# Fitting a minibinder to an oomycete ADP-ribosylation factor

A phenylalanine on a loop stands out in this binding site, with hydrophobic side chains around it and charged ones toward the rim. It belongs to our target, an ADP-ribosylation factor from Oomycota. All structures and effects on binding described here come from computational prediction, not from experiment.

Target sequence: MGNLVSQYLETAMDRMANYWAKPSRILLLGLDGAGKTTLLYKMKLGEAVTTIPTIGFNVETFQYKNIEFTAWDIGGQSKLRPLWRFYYEGADAVIFVLDSADRYRIDEAVEELHRVFEDHALRDCKLLVLANKQDQPGCMNVEELREKLSLHRVTRNPSHISKTVAVSGQGIDEGMVWLSRAVTSK

Starting minibinder, 91 residues: SEEEFEEIFEEIAEVMKEILKLLKIAEKKGLVEKYAELLRELLNLALEAFLEVKALMFKGENDEKKLKEIREKIKEIAKKVKKAIEEAEKQ

Computed backbone of the complex, before any changes:
């Protein structure tokens, strides 16, 4: 796969792929507009994404060896939300993408994160939060986001917040390196 | 064509609504565990169909054979959901 942002990102993804050694799945969740598609694009030399609004959901995937990354817009799919628990089964990790500059929707994003982790199927999932759009003036810093997220109430599993700027790719490798270590540790 | 892609997306949306209906019936009757594996299978197949159609749309290739195959998959999902709903309603 020659479309990765950096050698560190490729190494982290290889570590997880080798550790799982079977078909595995990482979910990218977050509100629409948080930058999930742009992040997927930066992880591969990617495809354009278009919203299909009349069907109540949108999903994008990226395959890296035995790992399927699936981006999912949880905020625009409320009518179908009861079905998502059947999709969560088998997920090996969750990446939750936040728009750090969107103070008007941050509480909505936090509530959705907590709701997603109420599902028993995710009890063992590692959680990486990507505080995206950190290049925007007036964005929430990590300390402010940590307070709002209350990650200790979301999951007892290891969790981490990384700063990212998806359009440039900045921070993606740091987050994925953390995730690879969390996934492969006991 | 754009019109054909929209028709297929609408067919997928209808299948997703029927899958949700099955889940609601199963919840009301205490049958969720009985139908859990089927619900997961049907949901994954519907999402796979969605991704396949979306990929064809953005490549700009009007592969009529592939679209026909996808529509048949959607019809099979719909048949399985309808049968399961009828069975669940009888319980």

The binder meets the target with two helices. Each trial makes three replacements in the current lead, the best binder so far, so an outcome belongs to the whole set.

## The hydrophobic floor

What happens with M16L, F50Y and F58R, when binder Met16 rests on target Phe57, Leu80 and Trp84, Phe50 on target Ile52, Ile55, Phe57 and Val59, and Phe58 on target Thr50?

The modelled interaction gets much weaker, and the binder cannot be placed reliably. Leucine may lack methionine's reach, though no new contacts are available to show it.

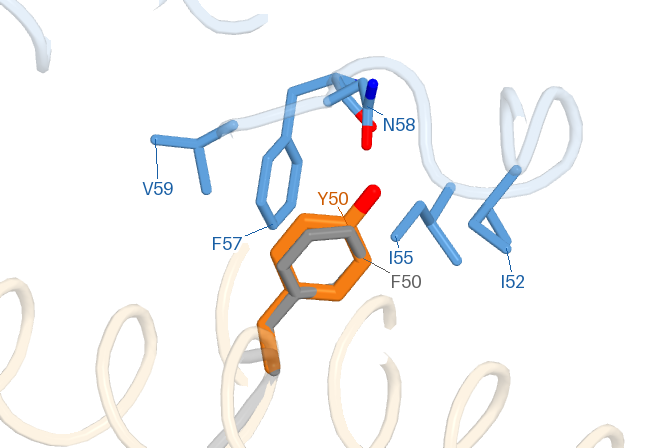
F50Y is overlaid on the earlier pose near target Ile55, Phe57 and Val59, with the old side chain gray, the new one orange and target residues blue. The close-ups each come from a single predicted structure, whose polar contacts are dashed; the text follows the consensus of the predictions, so the two can differ.

How about L23Y, R40Y and L43V? Binder Leu23 covers target Pro82, Leu83 and Phe86, Arg40 forms a salt bridge with target Glu89, and Leu43 meets target Leu83, Phe86 and Tyr87.

This set is predicted to be severely damaging, leaving no dependable arrangement. Enlarging one leucine while shrinking the other plausibly spoils the fit around the target helix.

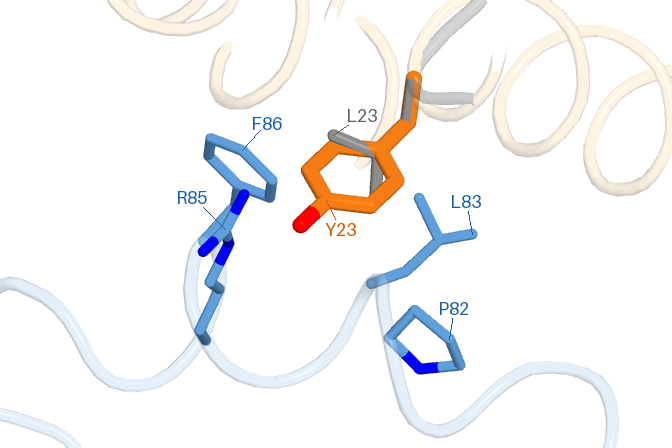
L23Y is laid onto the earlier pose beside target Pro82, Leu83 and Phe86.

Binder Asn44 grazes target Tyr87, Leu47 lies against target Phe57, Trp72 and Tyr87, and Phe50 shares target Phe57. What do N44Q, L47F and F50Y do?

They are predicted to be strongly deleterious, and the complex becomes uncertain. Two aromatic rings one helical turn apart may crowd target Phe57.

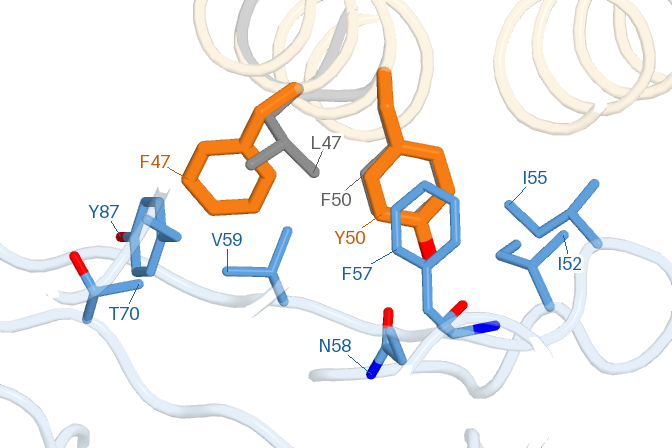
F50Y and L47F appear on the earlier pose with target Phe57, Val59 and Tyr87.

What would you expect from F9Y, I12W and L20Y? Binder Phe9 touches target Ile52, Ile12 has no regular partner, and Leu20 nestles among target Leu80, Pro82 and Leu83.

The modelled interaction becomes far weaker, with no trustworthy placement. The space around binder Leu20 may be too small for a ring.

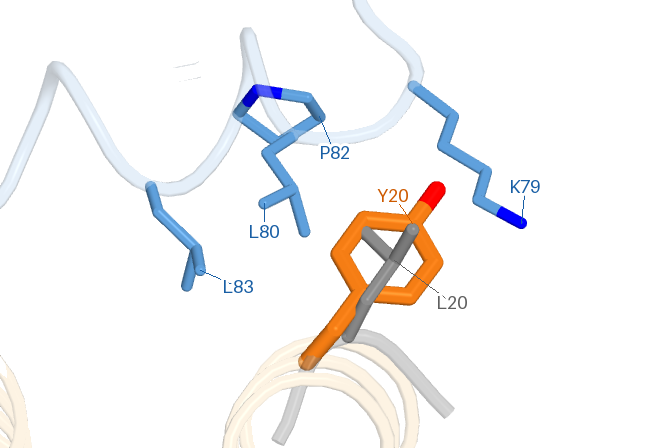
L20Y is shown with target Lys79, Leu80, Pro82 and Leu83.

## The charged rim

Binder Arg40 pairs with target Glu89, and Phe58 leans on target Thr50. Binder Lys54 pairs with target Glu60 and hydrogen bonds to target Asn58 and the Val59 backbone. How do R40H, K54D and F58Q fare?

The trio is predicted to be highly damaging, and no clear binding mode emerges. Both salt bridges are probably lost, and aspartate would face a like charge.

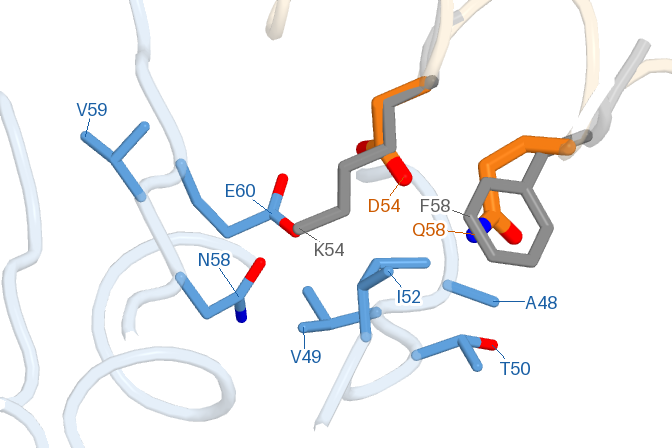
K54D and F58Q are overlaid on the earlier pose near target Thr50, Asn58 and Glu60.

And L20A, V32L and R40I? Binder Leu20 sits on target Leu80, Pro82 and Leu83, Val32 skims target Arg85 and Phe86, and Arg40 reaches target Glu89.

Here the modelled interaction gets much weaker and its geometry is unresolved. Alanine likely leaves a cavity, while isoleucine cannot supply arginine's charge.

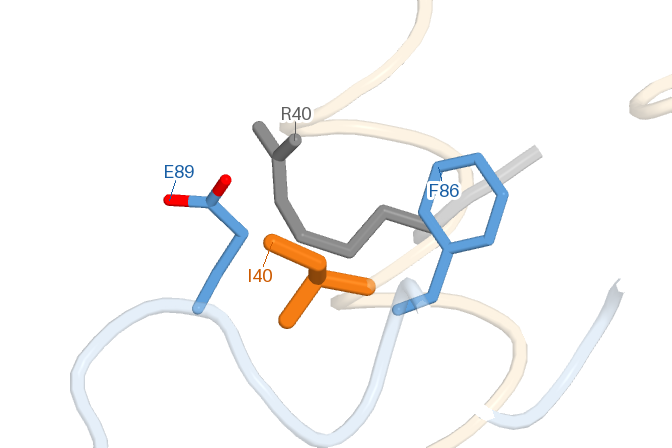
R40I is shown beside target Phe86 and Glu89.

What follows from L39I, L47I and F58R? Binder Leu39 touches target Phe86, Leu47 meets target Phe57, Trp72 and Tyr87, and Phe58 rests on target Thr50.

The modelled interaction gets much stronger, and all three replacements enter the current lead. Binder Ile39 keeps target Phe86, Ile47 keeps target Trp72 and Tyr87, and Arg58 forms a salt bridge with target Glu60. Adding a charge pair while preserving most hydrophobic packing is a plausible explanation. Since F58R also appears in the first trial, its company evidently matters.

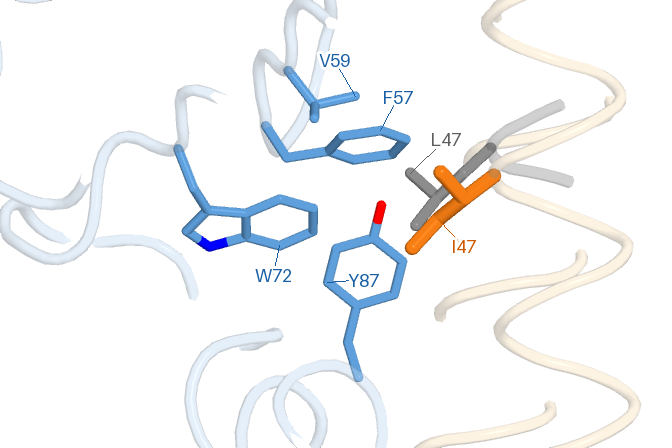
L47I is shown among target Phe57, Val59, Trp72 and Tyr87.

## The central strand and its neighbors

In the current lead, binder Lys17 brushes target Leu80, Phe50 covers target Phe57 and Val59, and Leu51 meets target Val59 and Thr61. Where do K17V, F50P and L51V take us?

They are predicted to be strongly deleterious. The binder shifts: Pro50 meets target Thr50, Val17 only grazes target Ile55, and Val51 skims target Val49 and Thr61. New packing appears on target Ile52, Ile55 and Phe57, but binder Leu20 loses target Pro82 and Leu23 loses target Leu83. Proline removes the aromatic ring and probably distorts the second helix.

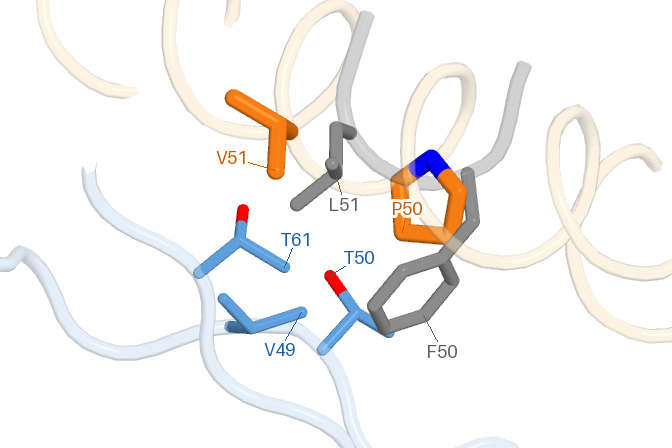
F50P and L51V are shown near target Val49, Thr50 and Thr61, with the old binder laid onto the new pose.

What about K17D, N44F and F50Y? Binder Lys17 again starts at the edge of target Leu80, Asn44 now lies against target Tyr87, and Phe50 covers target Phe57 and Val59.

This combination is predicted to be beneficial and is carried into the current lead. Binder Asp17 forms a salt bridge with target Lys79, Phe44 contacts target Arg25 and Tyr87, and Tyr50 spans target Ile55, Phe57 and Val59. Binder Arg40 gains hydrogen bonds to the backbone of target Phe86 and Glu89, though it nears the like charge of target Arg25. Broader packing and the new polar contacts may outweigh that repulsion. F50Y also belongs to two losing sets, so it cannot take the credit alone.

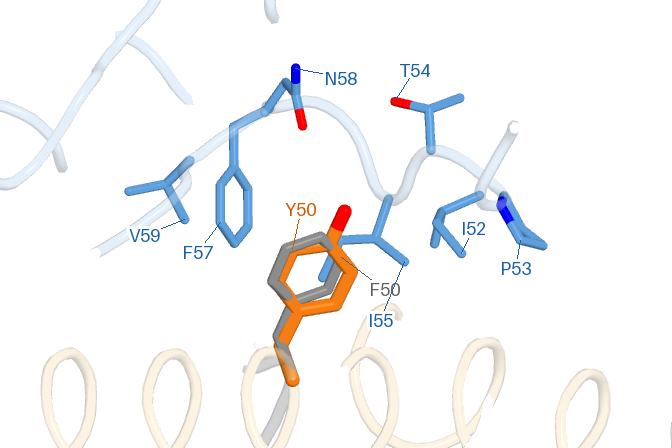
F50Y is shown with target Ile55, Phe57 and Val59.

## The faces of the two helices

Binder Met16 touches target Phe57 and Leu80, while Leu20 and Leu23 together cover target Leu80, Pro82, Leu83 and Phe86. How does this face respond to M16Y, L20M and L23V?

The modelled interaction gets far weaker, and the binder's position is unclear. All three remain largely hydrophobic, which suggests that shape matters too.

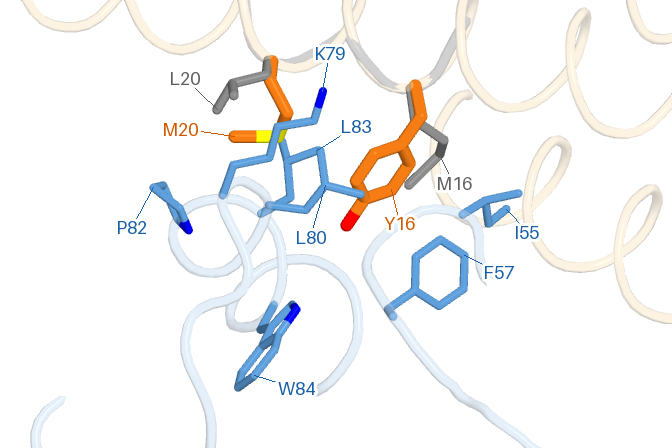
M16Y and L20M appear on the earlier pose with target Phe57, Leu80 and Leu83.

What do F44V, K54W and R58N bring? Binder Phe44 contacts target Arg25 and Tyr87, while Lys54 and Arg58 both lie along target Ile52 and pair with target Glu60.

The change is predicted to be severely damaging, without a credible docked structure. Removing both positive charges probably leaves target Glu60 unpartnered.

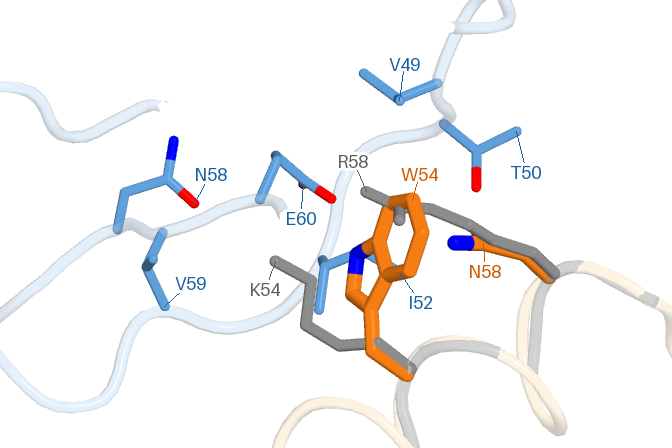
K54W and R58N are laid onto the earlier pose near target Ile52, Val59 and Glu60.

Binder Phe9 rests on target Ile52 and Pro53, Leu23 on target Pro82, Leu83 and Phe86, and Tyr50 on target Ile55, Phe57 and Val59. What is your guess for F9Y, L23R and Y50K?

A much weaker modelled interaction results, with no settled orientation. Burying two charges against hydrophobic patches is likely costly.

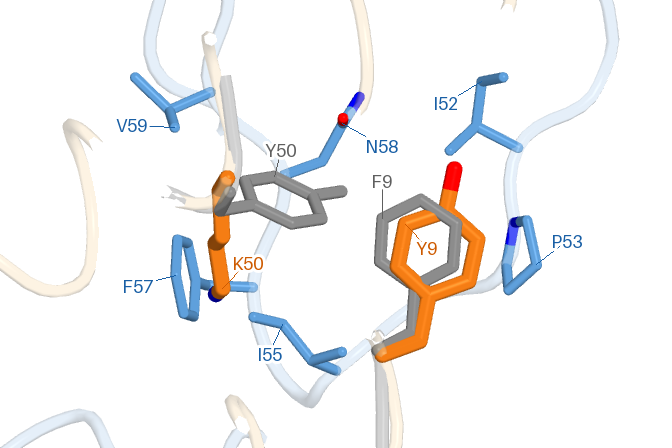
Y50K and F9Y are overlaid on the earlier pose beside target Ile52, Pro53 and Phe57.

## The target helix and its flanks

How do A36Y, I39L and R58K play out? Binder Ala36 lightly touches target Phe86, Ile39 presses against it, and Arg58 contacts target Ile52 and Glu60.

They are predicted to be highly deleterious, and no reliable complex remains to explain why. Leucine restores the starting residue and lysine keeps the charge, so the bulky tyrosine is a suspect, though unproven.

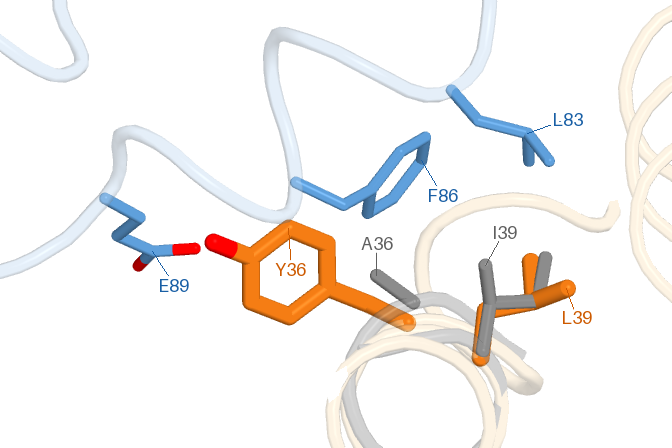
A36Y and I39L appear on the earlier pose near target Leu83, Phe86 and Glu89.

What comes of L20R, R40A and R58L? Binder Leu20 sits among target Leu80, Pro82 and Leu83, while Arg40 and Arg58 pair with target Glu89 and Glu60, respectively.

The modelled interaction gets much weaker, and the placement is doubtful. The likely trouble is charge removed from the rim and introduced into a hydrophobic patch.

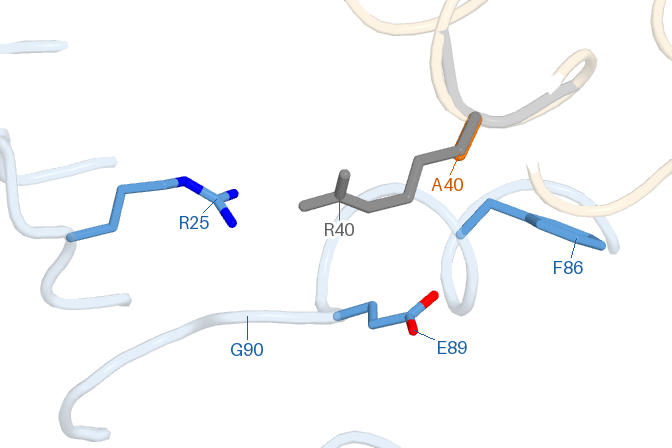
R40A is laid onto the earlier pose with target Arg25, Phe86 and Glu89.

Binder Asp17 pairs with target Lys79, Leu23 covers target Pro82, Leu83 and Phe86, and Ile39 shares that last ring. What about D17E, L23I and I39Y?

These are predicted to be very damaging, leaving the binding mode undefined. Tyrosine may crowd target Phe86, where leucine and isoleucine both fit.

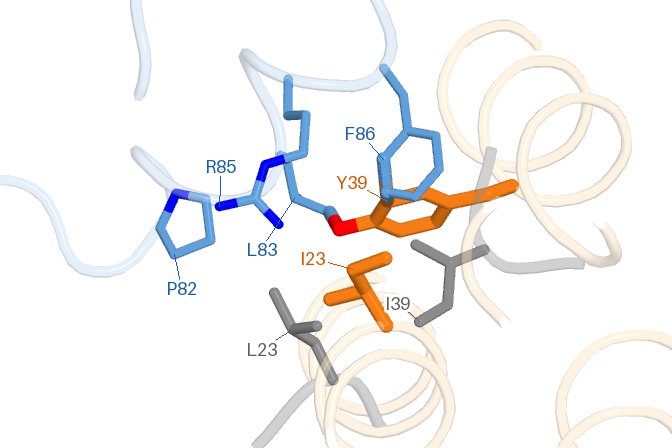
L23I and I39Y are shown with target Pro82, Leu83 and Phe86.

And L20F, F44L and R58K? Binder Leu20 touches target Leu80, Pro82 and Leu83, Phe44 meets target Arg25 and Tyr87, and Arg58 reaches target Ile52 and Glu60.

The modelled interaction is far weaker, with no convincing fit. A ring may overfill binder position 20, although the other replacements could contribute.

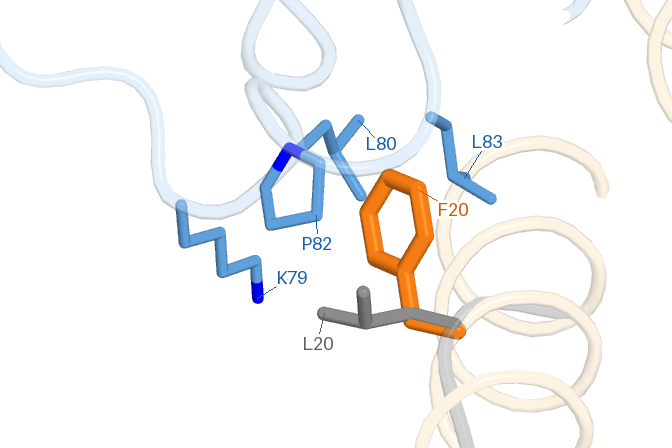
L20F is overlaid on the earlier pose beside target Leu80, Pro82 and Leu83.

## The whole interface

The best design carries K17D, L39I, N44F, L47I, F50Y and F58R, and its modelled interaction is much stronger than that of the start.

Final sequence: SEEEFEEIFEEIAEVMDEILKLLKIAEKKGLVEKYAELIRELLFLAIEAYLEVKALMRKGENDEKKLKEIREKIKEIAKKVKKAIEEAEKQ

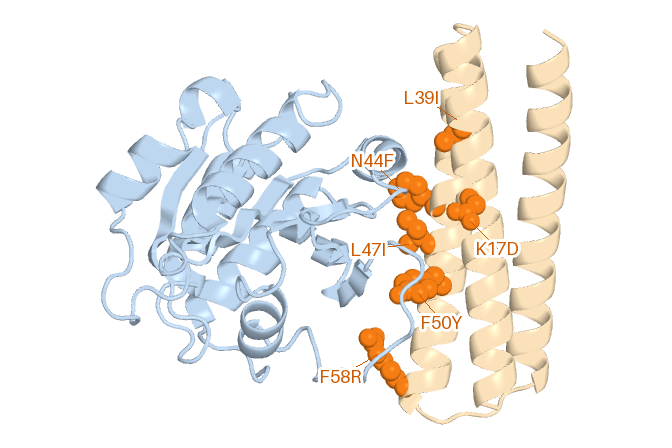
The final complex shows the target in pale blue and the binder in pale orange, with side chains that differ from the start as orange spheres.

So what does this target want? The predictions favor a closely fitted hydrophobic center. Binder Met16 lies on target Phe57 and Leu80, while aliphatic Leu20, Leu23, Ile39 and Leu43 surround target Pro82, Leu83 and Phe86. Binder Ile47 meets target Phe57, Trp72 and Tyr87, flanked by aromatic rings at binder positions 44 and 50.

At the rim, they favor complementary charges: binder Asp17 for target Lys79, Arg40 for target Glu89, and Lys54 and Arg58 for target Glu60.

They disfavor sets that remove those positive charges, put rings at binder positions 16, 20, 23, 36, 39 or 47, bury a charge in the center, or place proline in the second helix. Because the replacements come in groups, each preference at a single position remains an inference.